# Substitutions in a minibinder against a HigA2-like helix-turn-helix protein

Target sequence: MMFSPEEAQTIRNRRVKSPRPPRIQQDLLEARQLKDRLEKTPGLTKTALAAELGISRFELILRLNLLRLAPEIQAEIAAMPPSVSVRCQISKRALRNIAVISDSARQKIEFNRLLGSEG

Starting binder sequence: DPDVNMPENFALVLKEEGADAALLREMASFMRHMSPRVRRRLRRILREFREVMVEEYGMDPEEIDRILA

Co-folded model of the target and the binder:
């Protein structure tokens, strides 16, 4: 019995998986680009930039707050290799939870806990 | 819990960005996706900032109460 064309395509798609950069690496790069744009574009407000991106100003601020992560954590995220597993990815929400911690040593402890849970 | 420090995020945003009705509406909308425990803490943070919102940012106290209802 042959598979239908739709079934055959579904099977092929499951077998072809490409490693992808961790989503949080892209989120951090985006945050840096947005901050740089705000600093280097006279007159650009967070309100205007958020509207351009189609998001709320509050969401833009939360994205920018990822940059409150200690420099060593940001470097570790930038160095992460591509992965085929989405189930092991650290979420943006988890990083946001860490970034608000004022003490960088405590940030590192919490970040290491997230890495240990990637399992 | 990835949202356990969201109350600290709310406080940080209010202290650093200031407040206006649009931001408060966005925060209130965001709270609706939080667990009941986190949402209760978020509402407490916003109530603690109510006087600052009125006195420092000139917000209408009745509008604040409508947004946070």
């Amino acid at each position: 019995m042959m598979f239908s064309p739709e079934e055959a395509q579904t099977i092929r798609n499951r077998r072809v998986k490409s490693p992808r950069p961790p989503r949080i690496q892209q989120d951090l790069l985006e945050a840096r680009q947005l901050k740089d744009r705000l600093e280097k574009t006279p007159g650009l407000t967070k309100t205007a930039l958020a509207a351009e991106l189609g998001i709320s100003r509050f969401e833009l601020i939360l994205r920018l707050n990822l940059l409150r992560l200690a420099p060593e954590i940001q470097a570790e995220i930038a160095a992460m290799p591509p992965s085929v597993s989405v189930r092991c990815q650290i979420s943006k929400r988890a990083l946001r939870n860490i970034a608000v911690i004022s003490d960088s040593a405590r940030q590192k402890i919490e970040f290491n806990r997230l890495l240990g849970s990637e399992g | 819990d990835p949202d356990v420090n969201m109350p600290e995020n709310f406080a940080l945003v209010l202290k650093e960005e200031g407040a206006d009705a649009a931001l408060l509406r966005e925060m209130a909308s965001f709270m609706r996706h939080m667990s009941p425990r986190v949402r209760r803490r978020l509402r407490r943070i916003l109530r603690e900032f109510r006087e600052v919102m009125v006195e420092e940012y000139g917000m209408d106290p009745e509008e604040i109460d409508r947004i946070l209802a």

The target was a HigA2-like helix-turn-helix domain-containing protein from unclassified Elusimicrobiota, possibly one domain of it. Its largely helical site combined the nonpolar Phe58, Ile61, Leu62 and Val100 with the basic Lys46, Arg57, Arg68 and Arg93 and the polar Ser56, Asn65 and Asn97. The 69-residue binder approached it with its first two helices and the adjoining loops.

All structures here were modeled, and all binding outcomes were predicted from them, not measured. Each variant carried substitutions in the binder and was compared with the reference, the best design up to that point.

## D1E + N9Q + E26L

Predicted binding was greatly reduced, and the variant had no reliable pose. Binder Asp1 had only grazed target Asn97, while Asn9 in helix 1 had rested against target Leu62 and Val100. Glu26 in helix 2 had hydrogen-bonded to the backbone of target Arg57 and Phe58. A leucine side chain cannot make such bonds, a plausible cause of the decline. The starting design remained the reference.

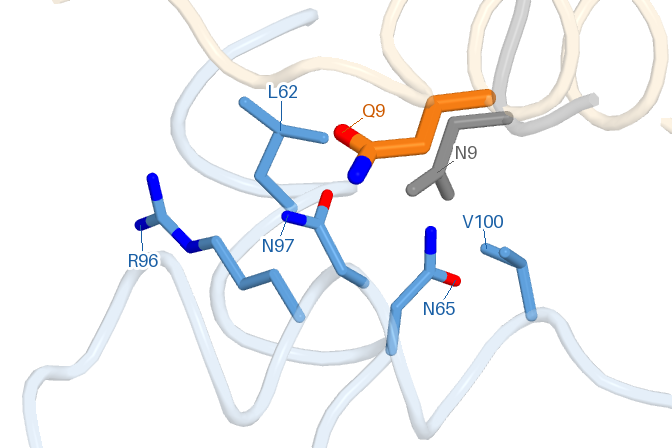
N9Q near target Leu62, Asn97 and Val100, with the old side chain gray, the new one orange and target residues blue. Dashes in these pictures mark polar contacts in a single prediction; the description keeps to bonds found in a majority of the models.

## P2R + N9Q + A21P

This variant ranked worse and was dropped. Binder Arg2 kept the proline's contact with target Arg93 and added a backbone hydrogen bond to Asn97. The longer Gln9 still met target Leu62 and Val100, and now reached Arg96 and hydrogen-bonded to Asn97. Position 21 stayed clear of the target. However, binder Val4 and Asn5 lost their backbone bonds to target Asn97, and Met6 left Arg96, so the new contacts may have displaced more useful ones.

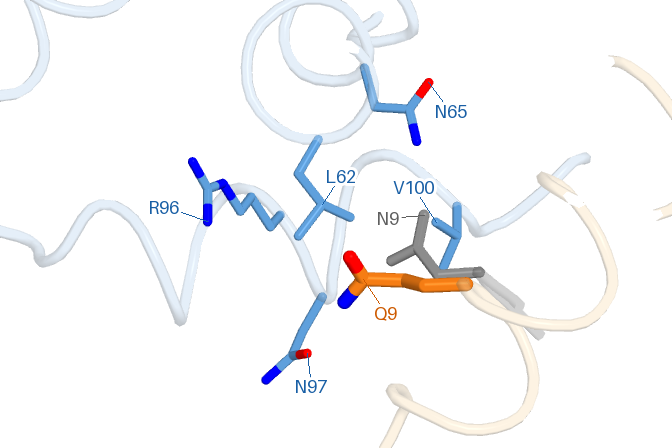
N9Q beside target Leu62, Arg96, Asn97 and Val100.

## V4R + M6S + F30R

A large reduction in predicted binding followed, leaving the reference in place. Binder Val4 had made a backbone hydrogen bond to target Asn97, Met6 had lain against Arg96, and Phe30 had covered Phe58 and Leu62. No dependable complex emerged. Serine offers little packing surface, and the added arginines may have been repelled by this basic site.

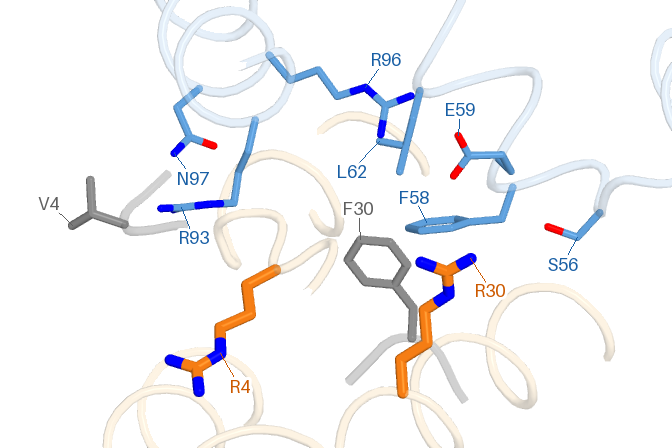
F30R and V4R with target Phe58, Leu62, Arg93 and Asn97.

## D3L + E8F + F10N

The variant ranked far worse and was discarded, its placement uncertain. Leucine removed the charge with which binder Asp3, in the opening loop, had paired with target Arg93. In helix 1, a bulky ring replaced Glu8 beside target Val100, and a small amide replaced Phe10 against target Phe58. Losing either the salt bridge or the aromatic packing could have been costly.

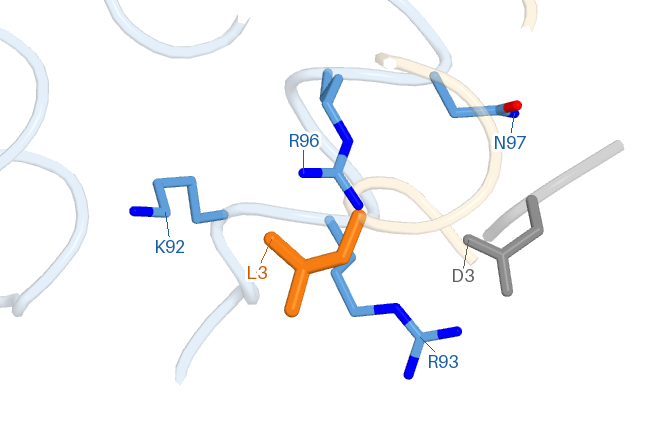
D3L near target Arg93 and Asn97, with the variant laid onto the earlier design's pose.

## V4G + L12I + L23M

Predicted binding fell sharply, and the substitutions were not kept. Binder Val4 had bonded to target Asn97 through its backbone, Leu12 had met Arg68 and Val100, and Leu23 had met Phe58. With no trustworthy pose, the contacts did not explain the loss. Glycine and the β-branched isoleucine both favor helices less than leucine does, so helix 1 may have been destabilized.

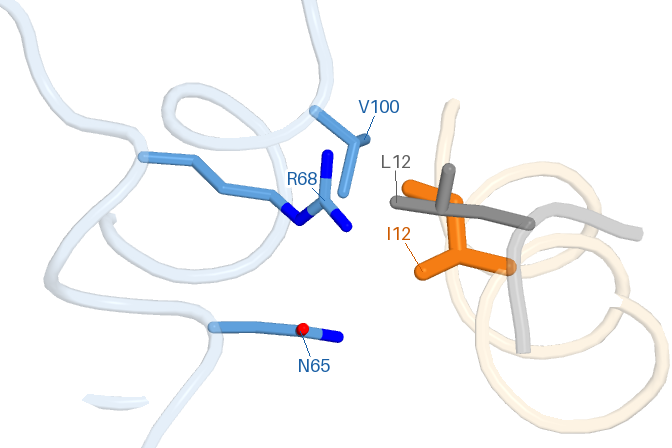
L12I beside target Asn65, Arg68 and Val100.

## N5Y + L23R + M27Q

This combination ranked far below the reference and was set aside without a settled pose. Binder Asn5 had hydrogen-bonded to target Asn97 and touched Val100, a space where tyrosine may have been too large. Binder Leu23 and Met27 had both lain against target Phe58. Their polar replacements probably made poorer partners for its ring.

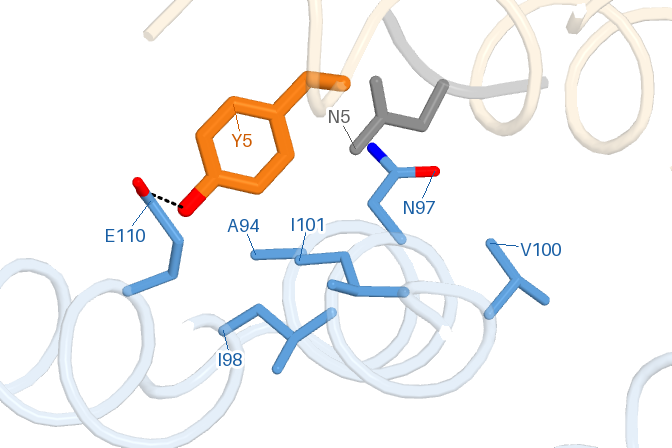
N5Y among target Asn97, Val100 and Ile101.

## L23D + E26Q + F30I

Predicted binding was much reduced, so the reference stood. All the substitutions lay in helix 2, and no convincing complex formed. Aspartate put a charge where binder Leu23 had met target Phe58, and isoleucine removed the Phe30 ring from target Phe58 and Leu62. Glutamine can still accept hydrogen bonds, but without the charge of binder Glu26 it may have held the target backbone less well.

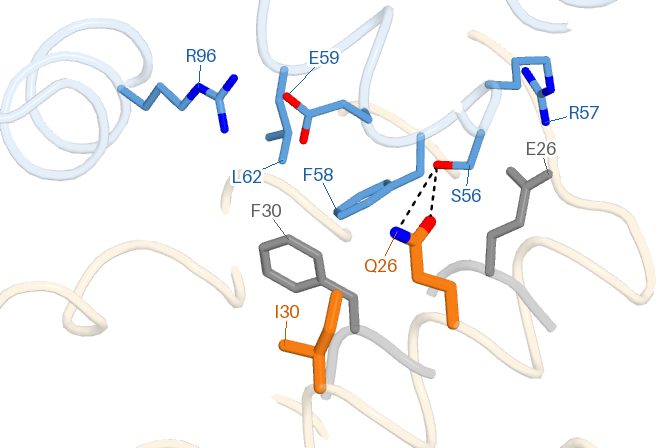
E26Q and F30I with target Ser56, Arg57, Phe58 and Leu62.

## M6L + F10Y + E17Q

The variant ranked far worse and was not retained. Its substitutions were chemically modest, yet its pose was unreliable. Binder Met6 had touched target Arg96, and Phe10 had touched Phe58, where an added hydroxyl might fit poorly. Binder Glu17, in the loop after helix 1, had lain against target Ile61 and formed a salt bridge with Lys46, which neutral glutamine could not preserve.

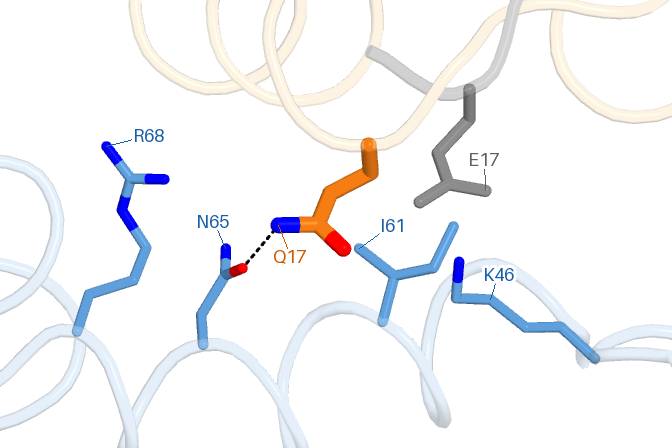
E17Q near target Lys46 and Ile61.

## F10Q + E17P + E26L

A steep drop in predicted binding left the reference as it was. The modeling could not place this variant securely. It lacked the binder Phe10 ring that met target Phe58, the Glu17 charge that paired with Lys46, and the Glu26 carboxylate that bonded to the backbone of Arg57 and Phe58. Any of these losses could have contributed.

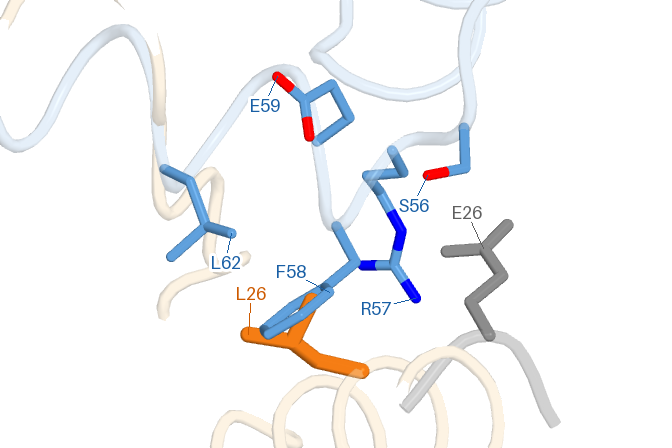
E26L near target Ser56, Arg57 and Phe58, with the variant laid onto the earlier design's pose.

## N5G + S29A + V38I

Predicted binding was improved, and this variant became the reference. Binder Gly5 kept the backbone hydrogen bond to target Asn97 but gave up the asparagine's other contacts with Asn97 and Val100. Binder Val4 also lost its bond to target Asn97, and Glu16 its salt bridge with Arg68.

These changes did not explain the gain. Binder positions 29 and 38, in helices 2 and 3, had no steady target contact before or after. Alanine may have stabilized helix 2, or glycine may have eased the approach to the target, but neither was tested alone.

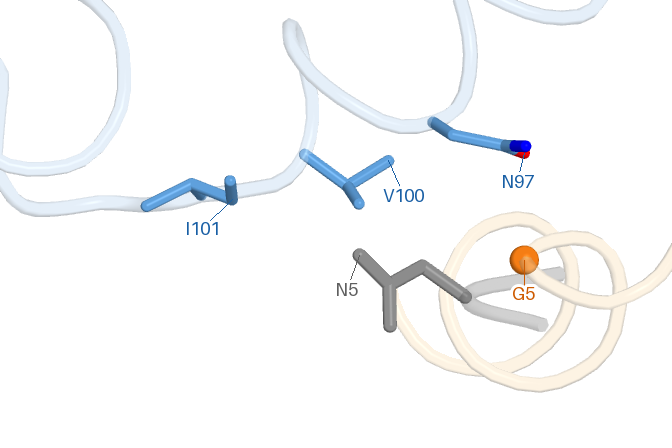
N5G beside target Asn97, Val100 and Ile101.

## N9A + G18P + A19V

The variant ranked better and replaced the reference. Where binder Asn9 had pressed against target Leu62 and Val100, Ala9 only brushed them and Asn65. In the loop, Pro18 gained a backbone hydrogen bond to target Arg57, while position 19 remained out of contact. The salt bridge to Arg57 passed from binder Asp20 to Glu17. Binder Glu16 regained target Arg68, and Val4 settled against Asn97.

A smaller residue 9 may have let helix 1 sit more comfortably, and proline may have stiffened the loop in a useful shape. The credit could not be divided.

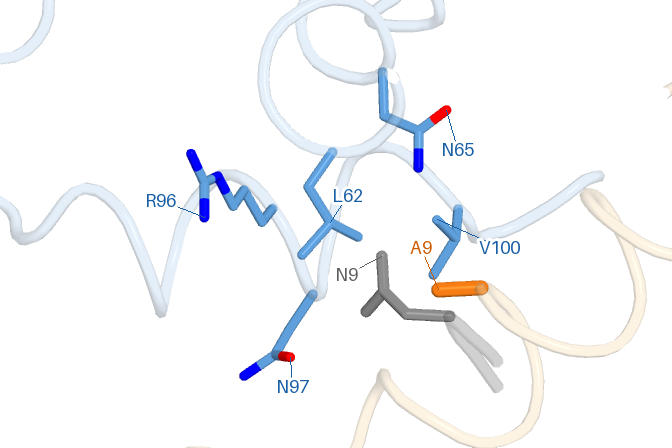
N9A near target Leu62, Asn65 and Val100.

## L12F + V13I + E17L

Predicted binding was greatly reduced, and the variant was dropped with its pose unresolved. Larger side chains replaced binder Leu12, against target Arg68 and Val100, and Val13, against target Phe58 and Ile61, possibly crowding helix 1. Leucine at binder position 17 might have suited target Ile61, but could not pair with Lys46 and Arg57 as the glutamate had.

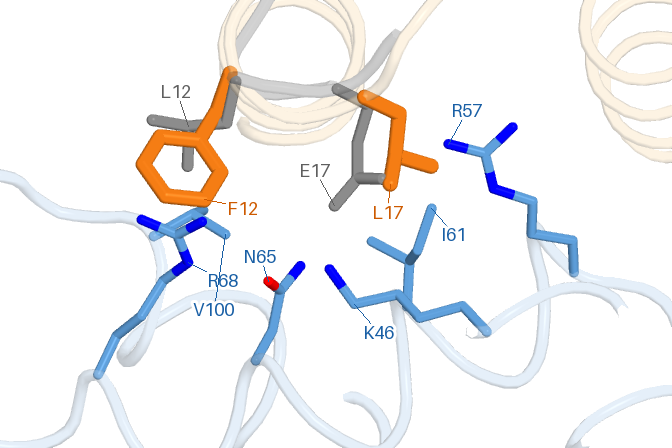
E17L and L12F near target Lys46, Arg57, Arg68 and Val100, with the variant laid onto the earlier design's pose.

## D3M + F10I + L23V

This variant ranked far worse, had no dependable pose and was not carried forward. Methionine removed the salt bridge between binder Asp3 and target Arg93. Binder Phe10 had met target Phe58, and Leu23 now met both Arg57 and Phe58 in the reference. Their replacements were nonpolar but smaller and β-branched, suggesting that reach and shape mattered here.

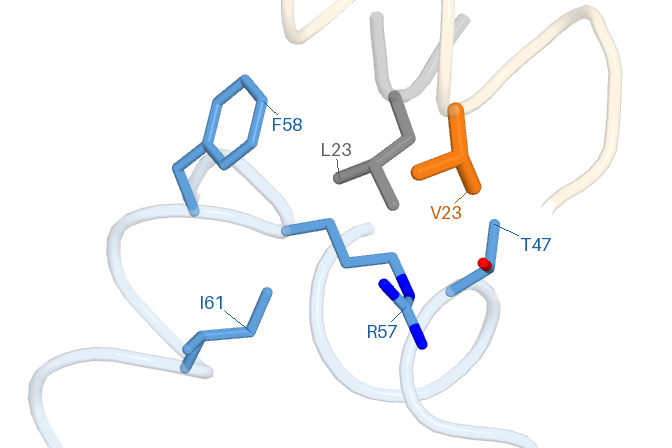
L23V beside target Arg57, Phe58 and Ile61.

## L12D + E16N + E17Y

The reference stayed, as predicted binding was severely reduced. No credible complex was obtained. Binder Glu16 and Glu17 lost the charges that had paired with target Arg68, Lys46 and Arg57. Aspartate at binder position 12 offered a new charge near target Arg68, but was probably a poor substitute for leucine against Val100.

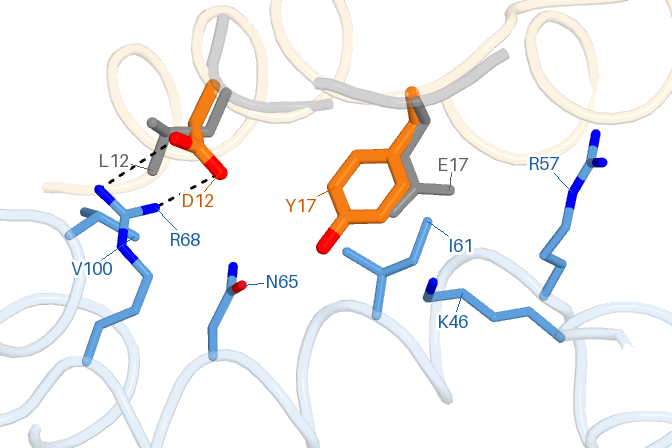
E17Y and L12D with target Lys46, Arg57, Arg68 and Val100.

## G5A + E8K + F10V

These substitutions ranked far worse and were discarded, with the binder's position left in doubt. Alanine added a methyl group where binder Gly5 had bonded to target Asn97. Lysine reversed the charge of binder Glu8, which had touched target Val100, and may have been unwelcome on a basic surface. Valine probably covered less of target Phe58 than binder Phe10 had.

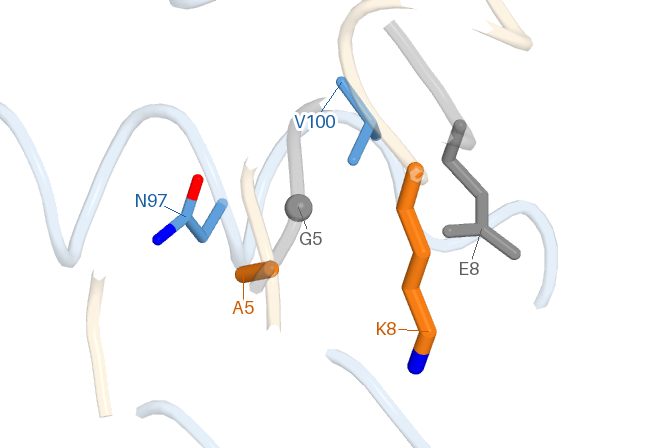
G5A and E8K near target Asn97 and Val100.

## F30Y + M34A + M59L

Predicted binding was essentially unchanged, and the reference was kept. Binder Tyr30 stayed against target Phe58 but lost the phenylalanine's contact with Leu62. The binder's loop positions 34 and 59 made no steady target contact in either design. Elsewhere, binder Asp20 paired with target Arg57 and Leu23 reached Ile61. Preserving a ring at position 30 may have been enough to maintain the interface.

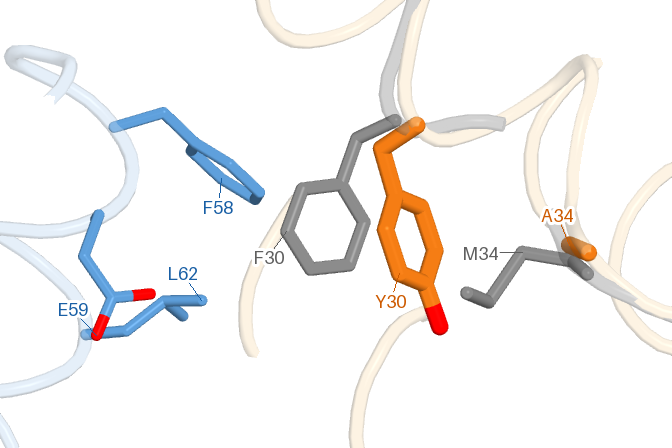
F30Y and M34A with target Phe58, Glu59 and Leu62.

## F10I + E16Q + E26N

The variant ranked far worse and was set aside, although its contacts could be examined. Binder Ile10 still met target Phe58. Gln16 lost the salt bridge with target Arg68 and only skimmed that residue, Ile61 and Asn65. The shorter Asn26 touched target Ser56 and Phe58 but lacked the glutamate's bonds to the backbone of Arg57 and Phe58.

Binder Asp20 gained a salt bridge with target Arg57, while Val4 left Asn97. The lost polar interactions offered a likely explanation, though poorer packing by isoleucine could not be excluded.

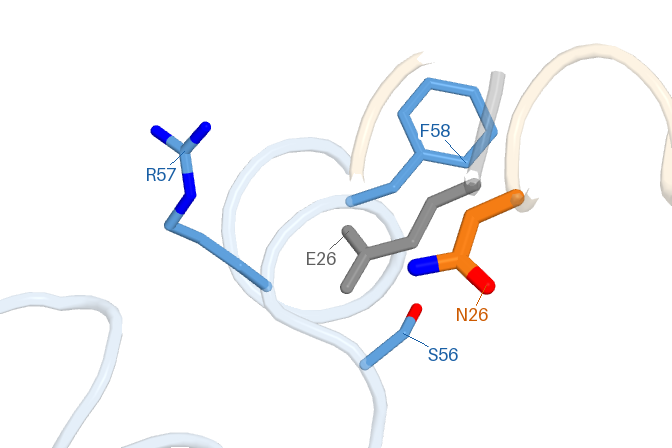
E26N beside target Ser56, Arg57 and Phe58.

## P2I + E16Q + E17I

Predicted binding dropped markedly, and the reference was retained. Binder Pro2, which in the reference made a backbone hydrogen bond to target Asn97, became the more flexible isoleucine. Neutral residues at binder positions 16 and 17 could not form the salt bridges with target Arg68, Lys46 and Arg57, which may be why no stable placement was found.

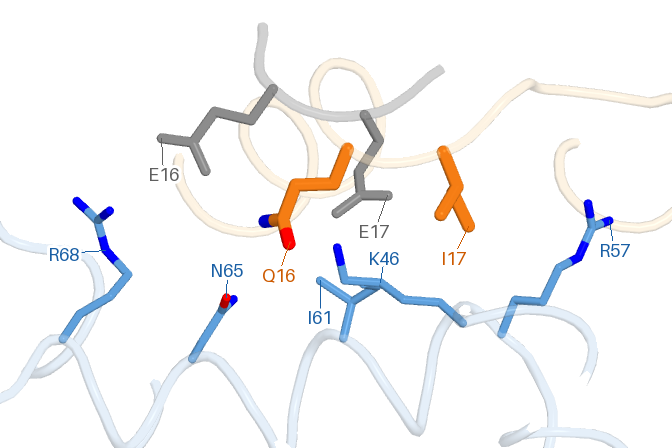
E17I and E16Q near target Lys46, Arg57, Ile61 and Arg68.

## E17M + L23Q + E26S

The variant ranked far below the reference and was dropped, lacking a reliable pose. Methionine offered length but none of the charge that binder Glu17 had presented to target Lys46 and Arg57. Glutamine made binder position 23 polar beside target Phe58. Serine was probably too short to reach the target backbone as binder Glu26 had.

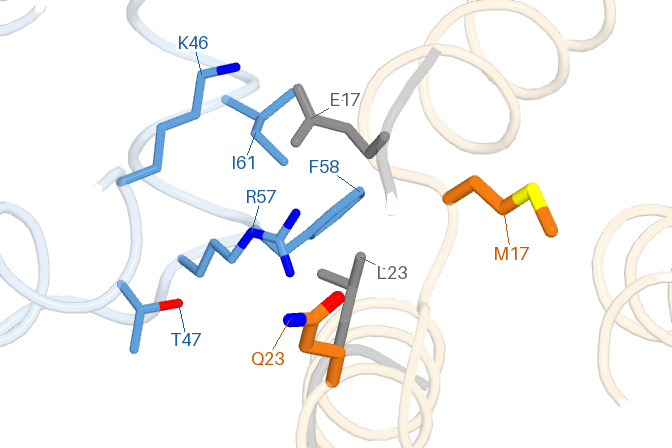
E17M and L23Q near target Lys46, Arg57 and Phe58, with the variant laid onto the earlier design's pose.

## The final design

The best design carried N5G + N9A + G18P + A19V + S29A + V38I. It ranked far better than the start, and its interface was predicted with confidence.

Final binder sequence: DPDVGMPEAFALVLKEEPVDAALLREMAAFMRHMSPRIRRRLRRILREFREVMVEEYGMDPEEIDRILA

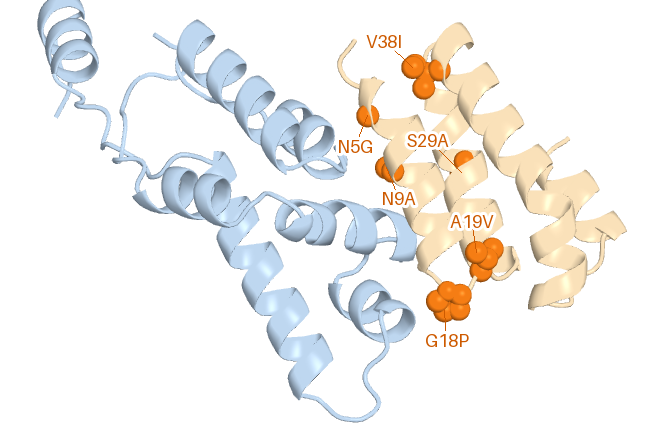
The final complex, with the target pale blue, the binder pale orange and side chains that differ from the start as orange spheres.

## What this target wants from a binder

The predictions favored a nonpolar cluster around target Phe58, supplied by binder Met6, Phe10, Val13, Leu23, Met27 and Phe30 and extending to target Ile61 and Leu62. Binder Leu12 and Glu8 covered target Val100. Every variant that replaced Phe10 or Leu23 ranked far worse, whereas one with tyrosine at position 30 held level.

Around this cluster they favored acidic side chains: binder Asp3 for target Arg93, Glu16 for Arg68, Glu17 for Lys46 and Arg57, and Glu26 for the backbone of Arg57 and Phe58. They also favored designs with small residues at binder positions 5 and 9 and proline at 18, where Gly5 and Pro18 made backbone hydrogen bonds to target Asn97 and Arg57.

The changes to avoid, by these predictions, were neutralizing those acids, putting polar or smaller side chains against target Phe58, and adding bulk or positive charge along helix 1. Because substitutions always came in groups, each preference for a single position remains an inference.